The target is a pyridoxamine 5'-phosphate oxidase family protein from Desulfonatronum.

Target sequence: MHDAIRALIQNEQSCVLATSQDNRPHTSLMGFAPSDLCTTFFMATYRNTNKFANLQTNPEVSLLLDDRGMQPEQDRRETKALTVHGRAEILEDPEQCRAVADSLRRRLPHLQDFLNGPDIAFIAVQAADFLLLQGPTEAIFETADPSDP

Starting minibinder: QDFAAYFGREMTEEEFEEFKAYLKELFEEARKDPKISKQKLKSMEHLLGILEKNGKNSELAKFVYFIFMELLANQ

Folding the sequences together gives this model.
């Protein structure tokens, strides 16, 4: 994985999740925790939401991460934006859910009460590919290694 | 009321109290709406409790606001 892609994933705590059903897209602001190799994105949501309903019938998703909040007045030409295409899985195994919840709590301590709440589901997004845009002209495209966790 | 501007910067204590009062009003109206499921109301109540427990925190308030509004948006 290109170092700039990994750095952006490791440094950012939230992303936009795009889900869809019947060609009708939905976007949500999500907190996430990445896997060690940055090829899986763990998230949590209430089951009673549009994004969860979409995921029950369509696992195809896209993520958008950027660092524009880190440099509000400096040089926006250095802003990086990452698009990730992948597939989401709703996690059912209690042991796996506990491990993901622990990872999310460590990464996002300000959300721990949310993660302990009623009707919370955990999801894992497996990345298929990455597109990093840096400034006005630089683009880096990378496919995820299918053997990575 | 436009609380989105506050989420890009630190809220004052007065702004935070106004934000909580606004969400509480929306919750009380949602409780009277028969179209809002009991499960959605439970999730909204949970979010209000998070704000009361944790106090002024702009990142948490932003997270709570967007989920709260998603739950209200007839889903």
């Amino acid at each position: 994985m290109h170092d700039a892609i990994r750095a952006l994933i490791q440094n950012e705590q939230s992303c936009v999740l795009a889900t869809s059903q019947d060609n009708r897209p939905h976007t949500s602001l999500m907190g996430f925790a990445p896997s060690d190799l940055c090829t899986t994105f763990f998230m949590a949501t209430y089951r009673n939401t549009n994004k969860f309903a979409n995921l029950q019938t369509n696992p195809e998703v896209s993520l958008l991460l950027d660092d524009r909040g880190m440099q509000p007045e400096q040089d926006r030409r250095e802003t990086k934006a990452l698009t990730v295409h992948g597939r989401a899985e709703i996690l059912e195994d209690p042991e796996q859910c506990r491990a993901v919840a622990d990872s999310l709590r460590r990464r996002l301590p300000h959300l721990q009460d949310f993660l302990n709440g009623p009707d919370i589901a955990f999801i894992a997004v497996q990345a298929a590919d990455f597109l990093l845009l840096q400034g006005p002209t630089e683009a880096i495209f990378e496919t995820a290694d299918p053997s990575d966790p | 009321q436009d609380f989105a501007a506050y989420f890009g910067r630190e809220m004052t204590e007065e702004e935070f109290e106004e934000f909580k009062a606004y969400l509480k009003e929306l919750f009380e109206e949602a409780r009277k709406d028969p179209k809002i499921s009991k499960q959605k109301l439970k999730s909204m109540e949970h979010l209000l409790g998070i704000l009361e427990k944790n106090g002024k925190n702009s990142e948490l308030a932003k997270f709570v606001y967007f989920i709260f509004m998603e739950l209200l948006a007839n889903q």

All structures here, and the effects of all replacements, are computed predictions rather than measurements.

The first design makes the replacement K62P in the binder's helix 4, where the lysine only grazes target L29. It underperforms the start in silico, and the binder can no longer be placed reliably. So light a contact hardly explains that; the lysine may matter for its charge or for supporting the helix, and proline offers neither.

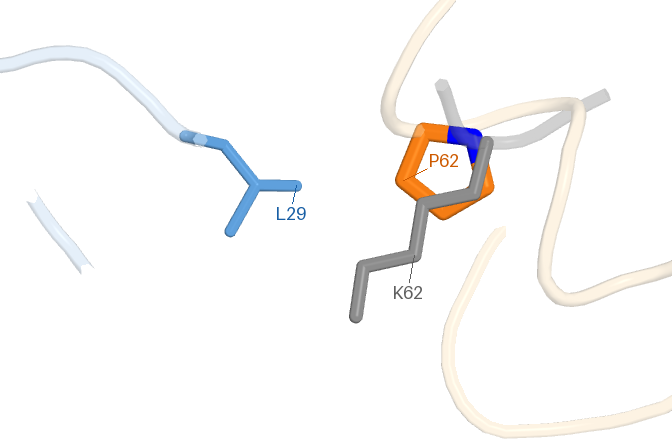
K62P near target L29, with the old side chain gray, the new one orange and target residues blue. Only one of the repeated predictions is pictured each time, with dashes for its possible hydrogen bonds; the text counts only contacts that most of the models share.

L47V, in helix 3, shortens a binder leucine that rests against target Y46. The calculation disfavors it and leaves the binding mode uncertain. Valine is still hydrophobic, so the tyrosine probably needs leucine's particular reach and shape as well.

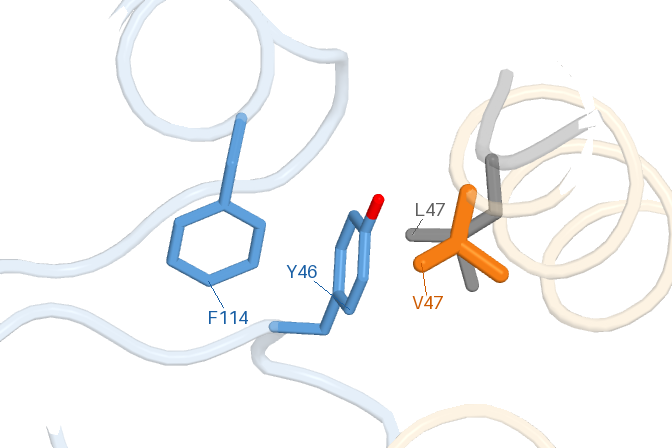
L47V with target Y46 and F114.

K62Y puts an aromatic ring in place of the lysine that brushes target L29. This design also underperforms the start, with no dependable pose to inspect. Tyrosine and proline both remove the charge and suit a helix less well than lysine, which may be the common thread.

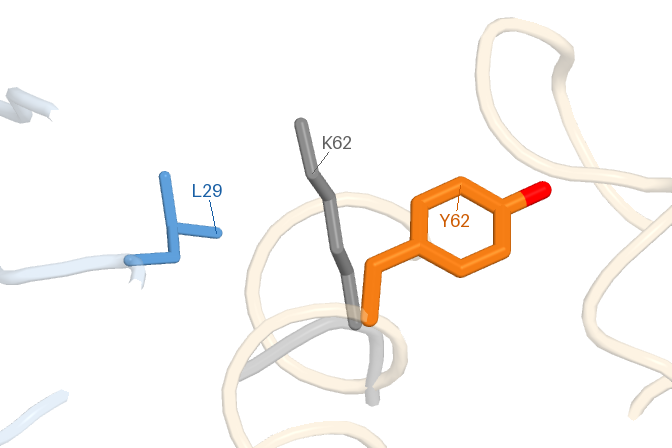
K62Y beside target L29.

H46K replaces a helix 3 histidine that hydrogen-bonds to target Y46 and the backbone of D113, while lying against target F114, G117 and P118. It is strongly disfavored, and no convincing complex emerges. A flexible lysine presumably cannot imitate a compact ring that both fills this niche and holds its polar atoms in fixed directions.

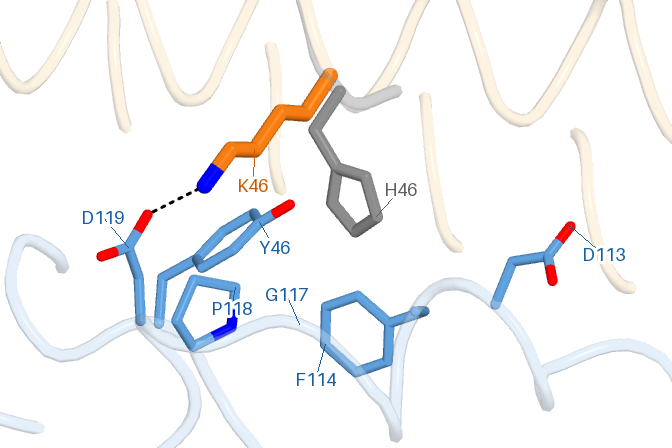
H46K among target Y46, D113, F114, G117, P118 and D119.

In helix 4, F63V trims a phenylalanine seated against target L111 and F114. The design underperforms by a wide margin in silico. Its placement is unresolved, but valine is probably too short to cover this hydrophobic patch.

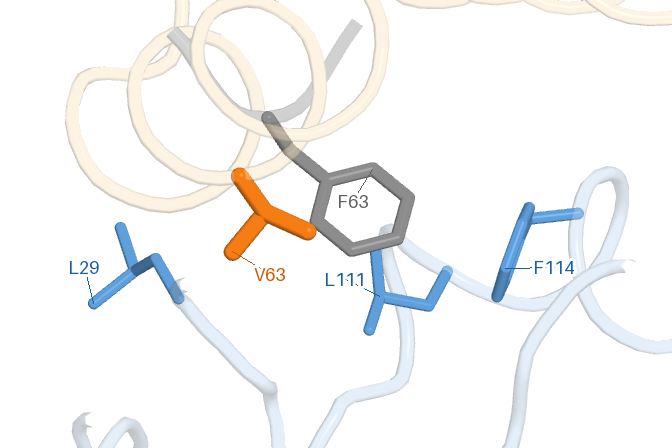
F63V with target L29, L111 and F114.

K42M removes the charge from a helix 3 side chain that leans on target P118. The calculation sees essentially no difference, so the start remains the running best. Methionine makes no lasting contact with the target, suggesting that the lysine's contact is dispensable.

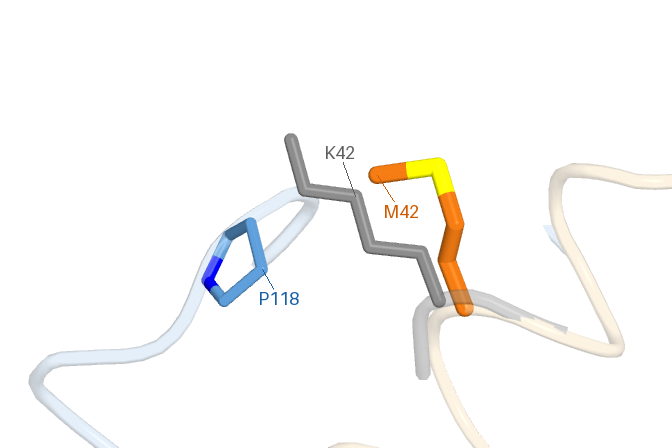
K42M next to target P118.

L47H offers target Y46 a polar ring in place of the binder leucine that lies against it. The calculation strongly disfavors this design and settles on no clear pose. Taken with valine, the result suggests that the position needs both leucine's shape and its nonpolar surface, and histidine has neither.

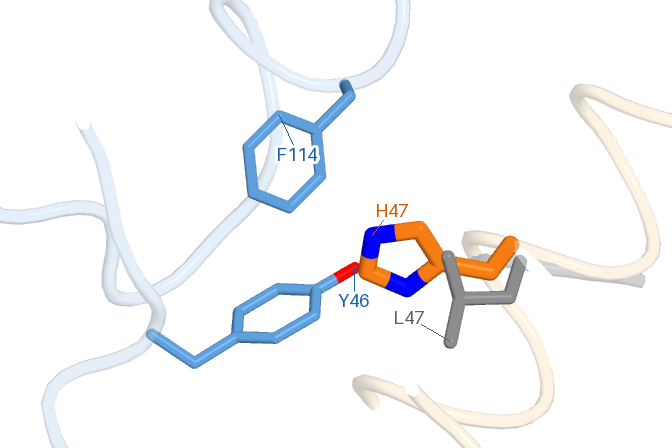
L47H laid onto the earlier design's pose, with target Y46 and F114.

N74D changes a loop residue near the binder's C-terminus that has no consistent contact with the target. This design far outperforms the start in silico and becomes the running best, so D74 is carried forward. The aspartate sits against target N50 and hydrogen-bonds to it. Meanwhile binder E70 gains a hydrogen bond to target S28 and gives up its contact with target T49. A carboxylate is a stronger acceptor than an amide, and it plausibly fastens this end of the binder.

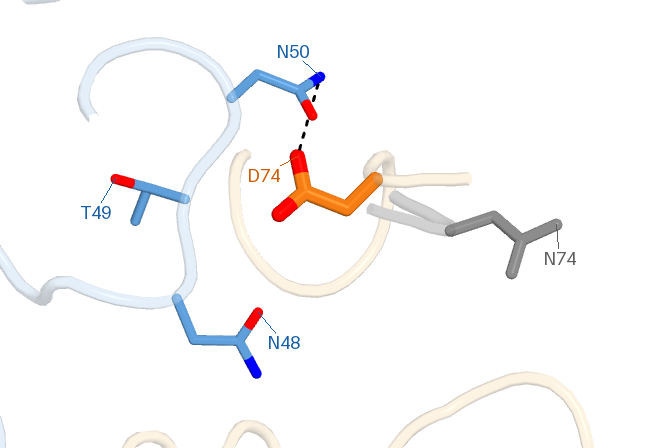
N74D with target N48, T49 and N50.

On that background, F66L shrinks a helix 4 phenylalanine that covers target L29. It underperforms the running best. Leucine only just reaches L29, and other contacts disappear: binder L60 with target H110, binder K62 with L29, and the hydrogen bond from binder E70 to target S28. The larger ring seems to help seat the whole helix.

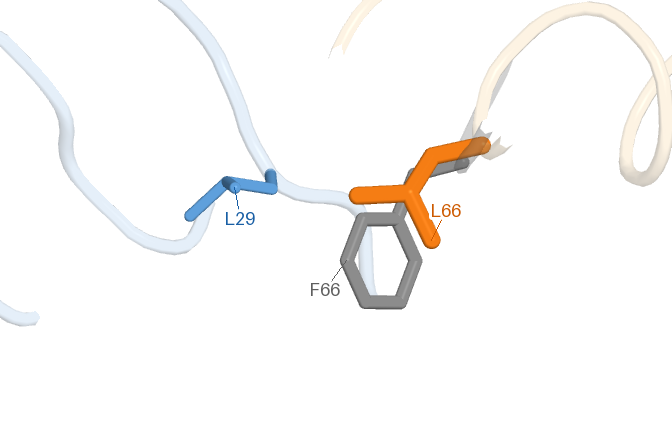
F66L beside target L29.

F63G removes altogether the side chain that lies on target L111 and F114. The calculation disfavors it heavily and yields no trustworthy arrangement. As with valine, lost hydrophobic coverage is the likely cause, and glycine may loosen the helix too.

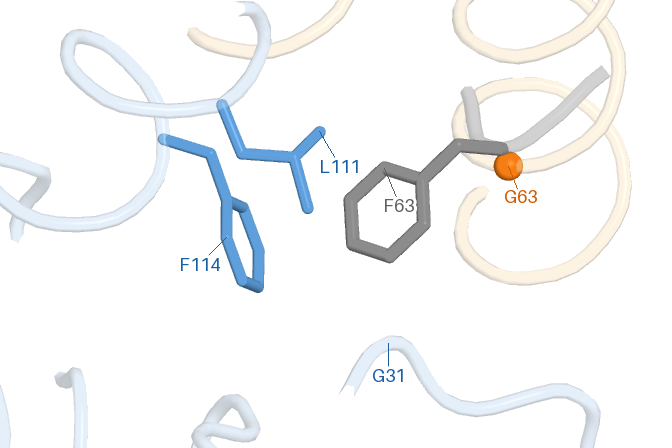
F63G with target G31, L111 and F114.

N57T alters the binder loop before helix 4, where the asparagine skims target H110. The design falls behind the running best in silico. Threonine finds no steady partner on the target, and binder L60 loses its contact with H110. The asparagine may help position the start of the helix, as asparagines often do.

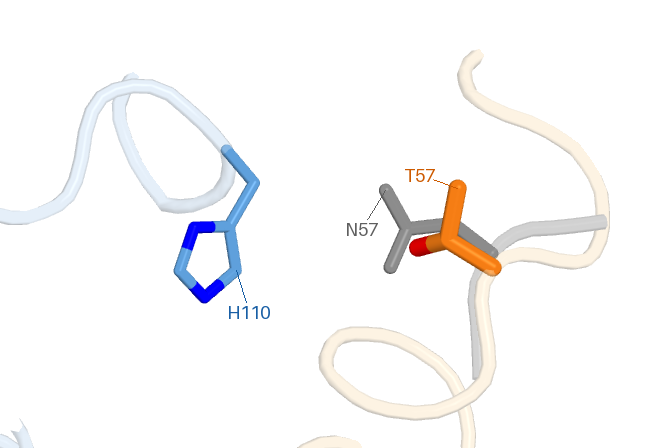
N57T near target H110.

E59K reverses the charge of a helix 4 residue in marginal contact with target H110. The calculation favors it, and K59 joins D74 in the running best. The lysine lies along H110 and hydrogen-bonds to target Q13, although binder L60 and K62 lose their packing with target H110 and L29, respectively. A long side chain ending in a hydrogen-bond donor apparently more than repays those losses.

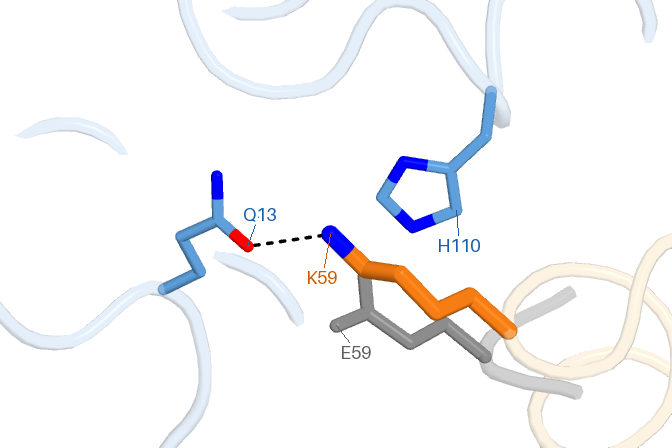
E59K with target Q13 and H110.

Further along helix 4, E70P replaces a glutamate that hydrogen-bonds to target H26 and S28 and forms a salt bridge with target K51. It underperforms severely in silico, leaving the pose in doubt. Proline can make none of those side-chain interactions and probably distorts the helix as well; this design cannot separate the two effects.

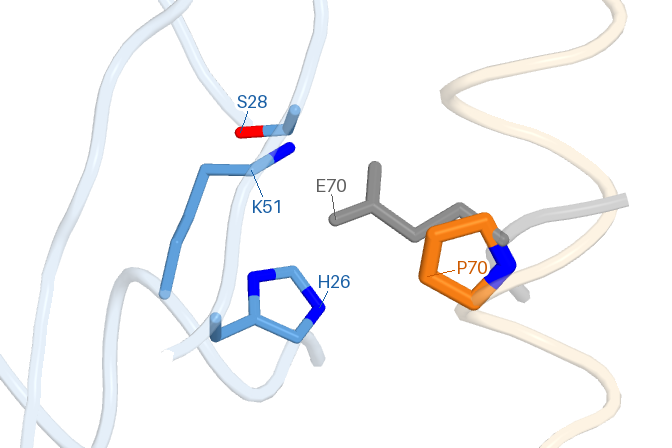
E70P with target H26, S28 and K51.

S43N enlarges a helix 3 serine that touches target Y46, shares a backbone hydrogen bond with it, and also hydrogen-bonds to target N48. The design outperforms the running best in silico, and N43 is kept alongside K59 and D74. Asparagine preserves the Y46 interactions but trades the N48 bond for packing and a hydrogen bond with target D119. Its longer amide seems well suited to reach that acidic residue.

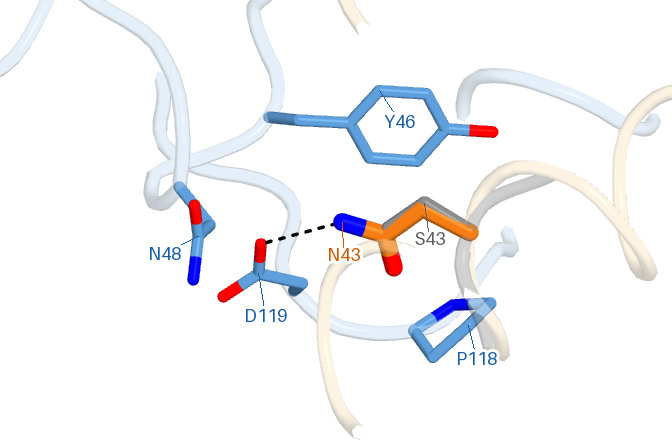
S43N among target Y46, N48, P118 and D119.

Q39M puts a nonpolar side chain where a helix 3 glutamine meets target D119. The calculation is indifferent, and the glutamine stays. Methionine touches both D119 and target N48, but binder S37 loses its hydrogen bond to N48, so gain and loss may cancel.

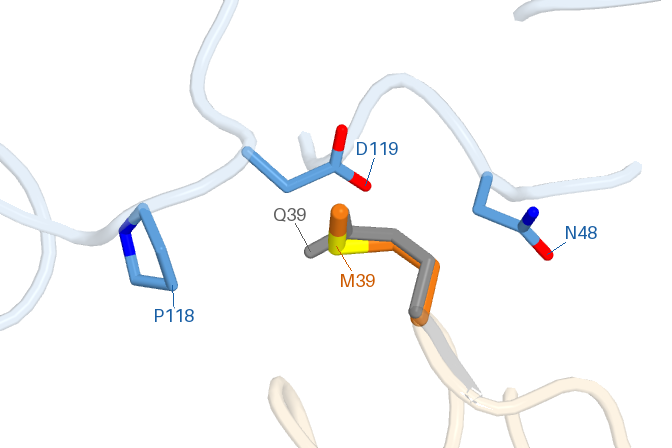
Q39M with target N48, P118 and D119.

L60P changes a leucine early in helix 4 that now makes only glancing contact with target H110 and L111. It is disfavored relative to the running best. Proline still grazes H110, but over in helix 3, binder N43 loses its backbone hydrogen bond with target Y46, and binder H46 loses its bonds to Y46 and the target's D113 backbone. Such distant losses suggest a shift in how the two helices sit on the target.

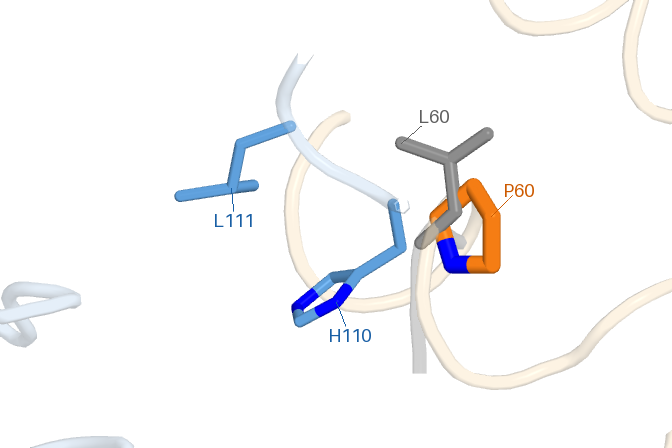
L60P near target H110 and L111.

S37E lengthens a binder loop serine that hydrogen-bonds to target N48. The design comes out about level in silico and is not carried forward. Glutamate bonds to N48 too, so either polar side chain appears able to do the job.

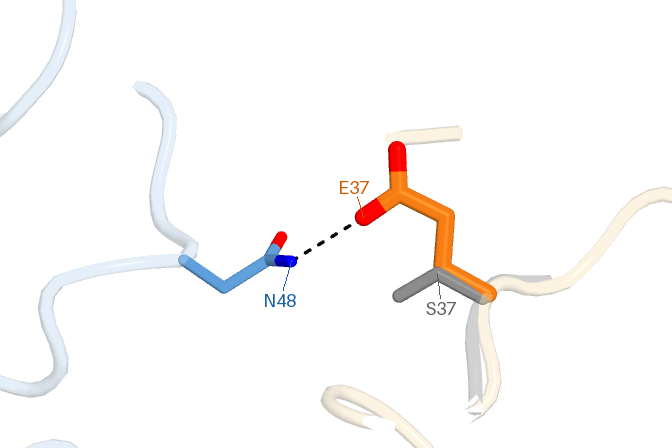
S37E beside target N48.

The best design overall carries S43N, E59K and N74D, and it far outperforms the start in silico, with a confidently predicted interface.

Final sequence: QDFAAYFGREMTEEEFEEFKAYLKELFEEARKDPKISKQKLKNMEHLLGILEKNGKNSKLAKFVYFIFMELLADQ

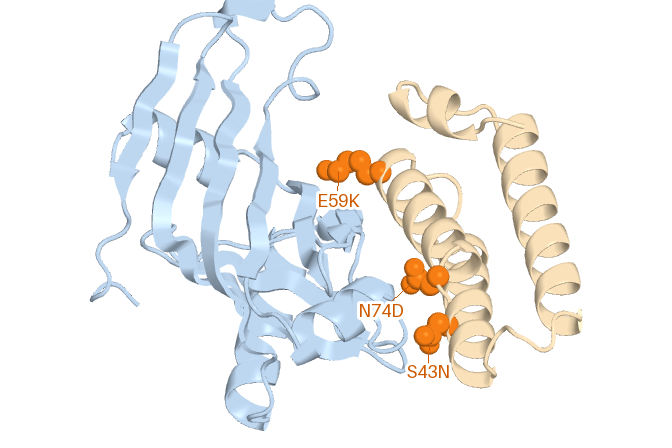
The whole final complex, with the target pale blue, the binder pale orange and the side chains that differ from the start as orange spheres.

Against this target, the predictions favor a binder that presents closely fitted side chains from helices 3 and 4. At the center they prefer histidine at binder position 46, hydrogen-bonding to target Y46 and the D113 backbone, and leucine at 47 against Y46. Phenylalanines at binder 63 and 66 are favored too, the first over target L111 and F114 and the second over target L29. Binder I50, I67 and L71 extend this hydrophobic surface, and binder K53 and N54 engage target D113, though none of these is tested by replacement.

The predicted gains come from polar contacts around that center: asparagine at binder 43 for target D119, lysine at 59 for target Q13 and H110, and aspartate at 74 for target N50. Glutamate at binder 70 is worth keeping for target H26, S28 and K51, while binder positions 37, 39 and 42 tolerate the replacements tried. The calculation disfavors shrinking the central hydrophobic residues, putting a polar ring at 47 or lysine at 46, and introducing proline into helix 4. It also prefers to keep binder N57 and K62, so a residue that scarcely meets the target is not necessarily free to change.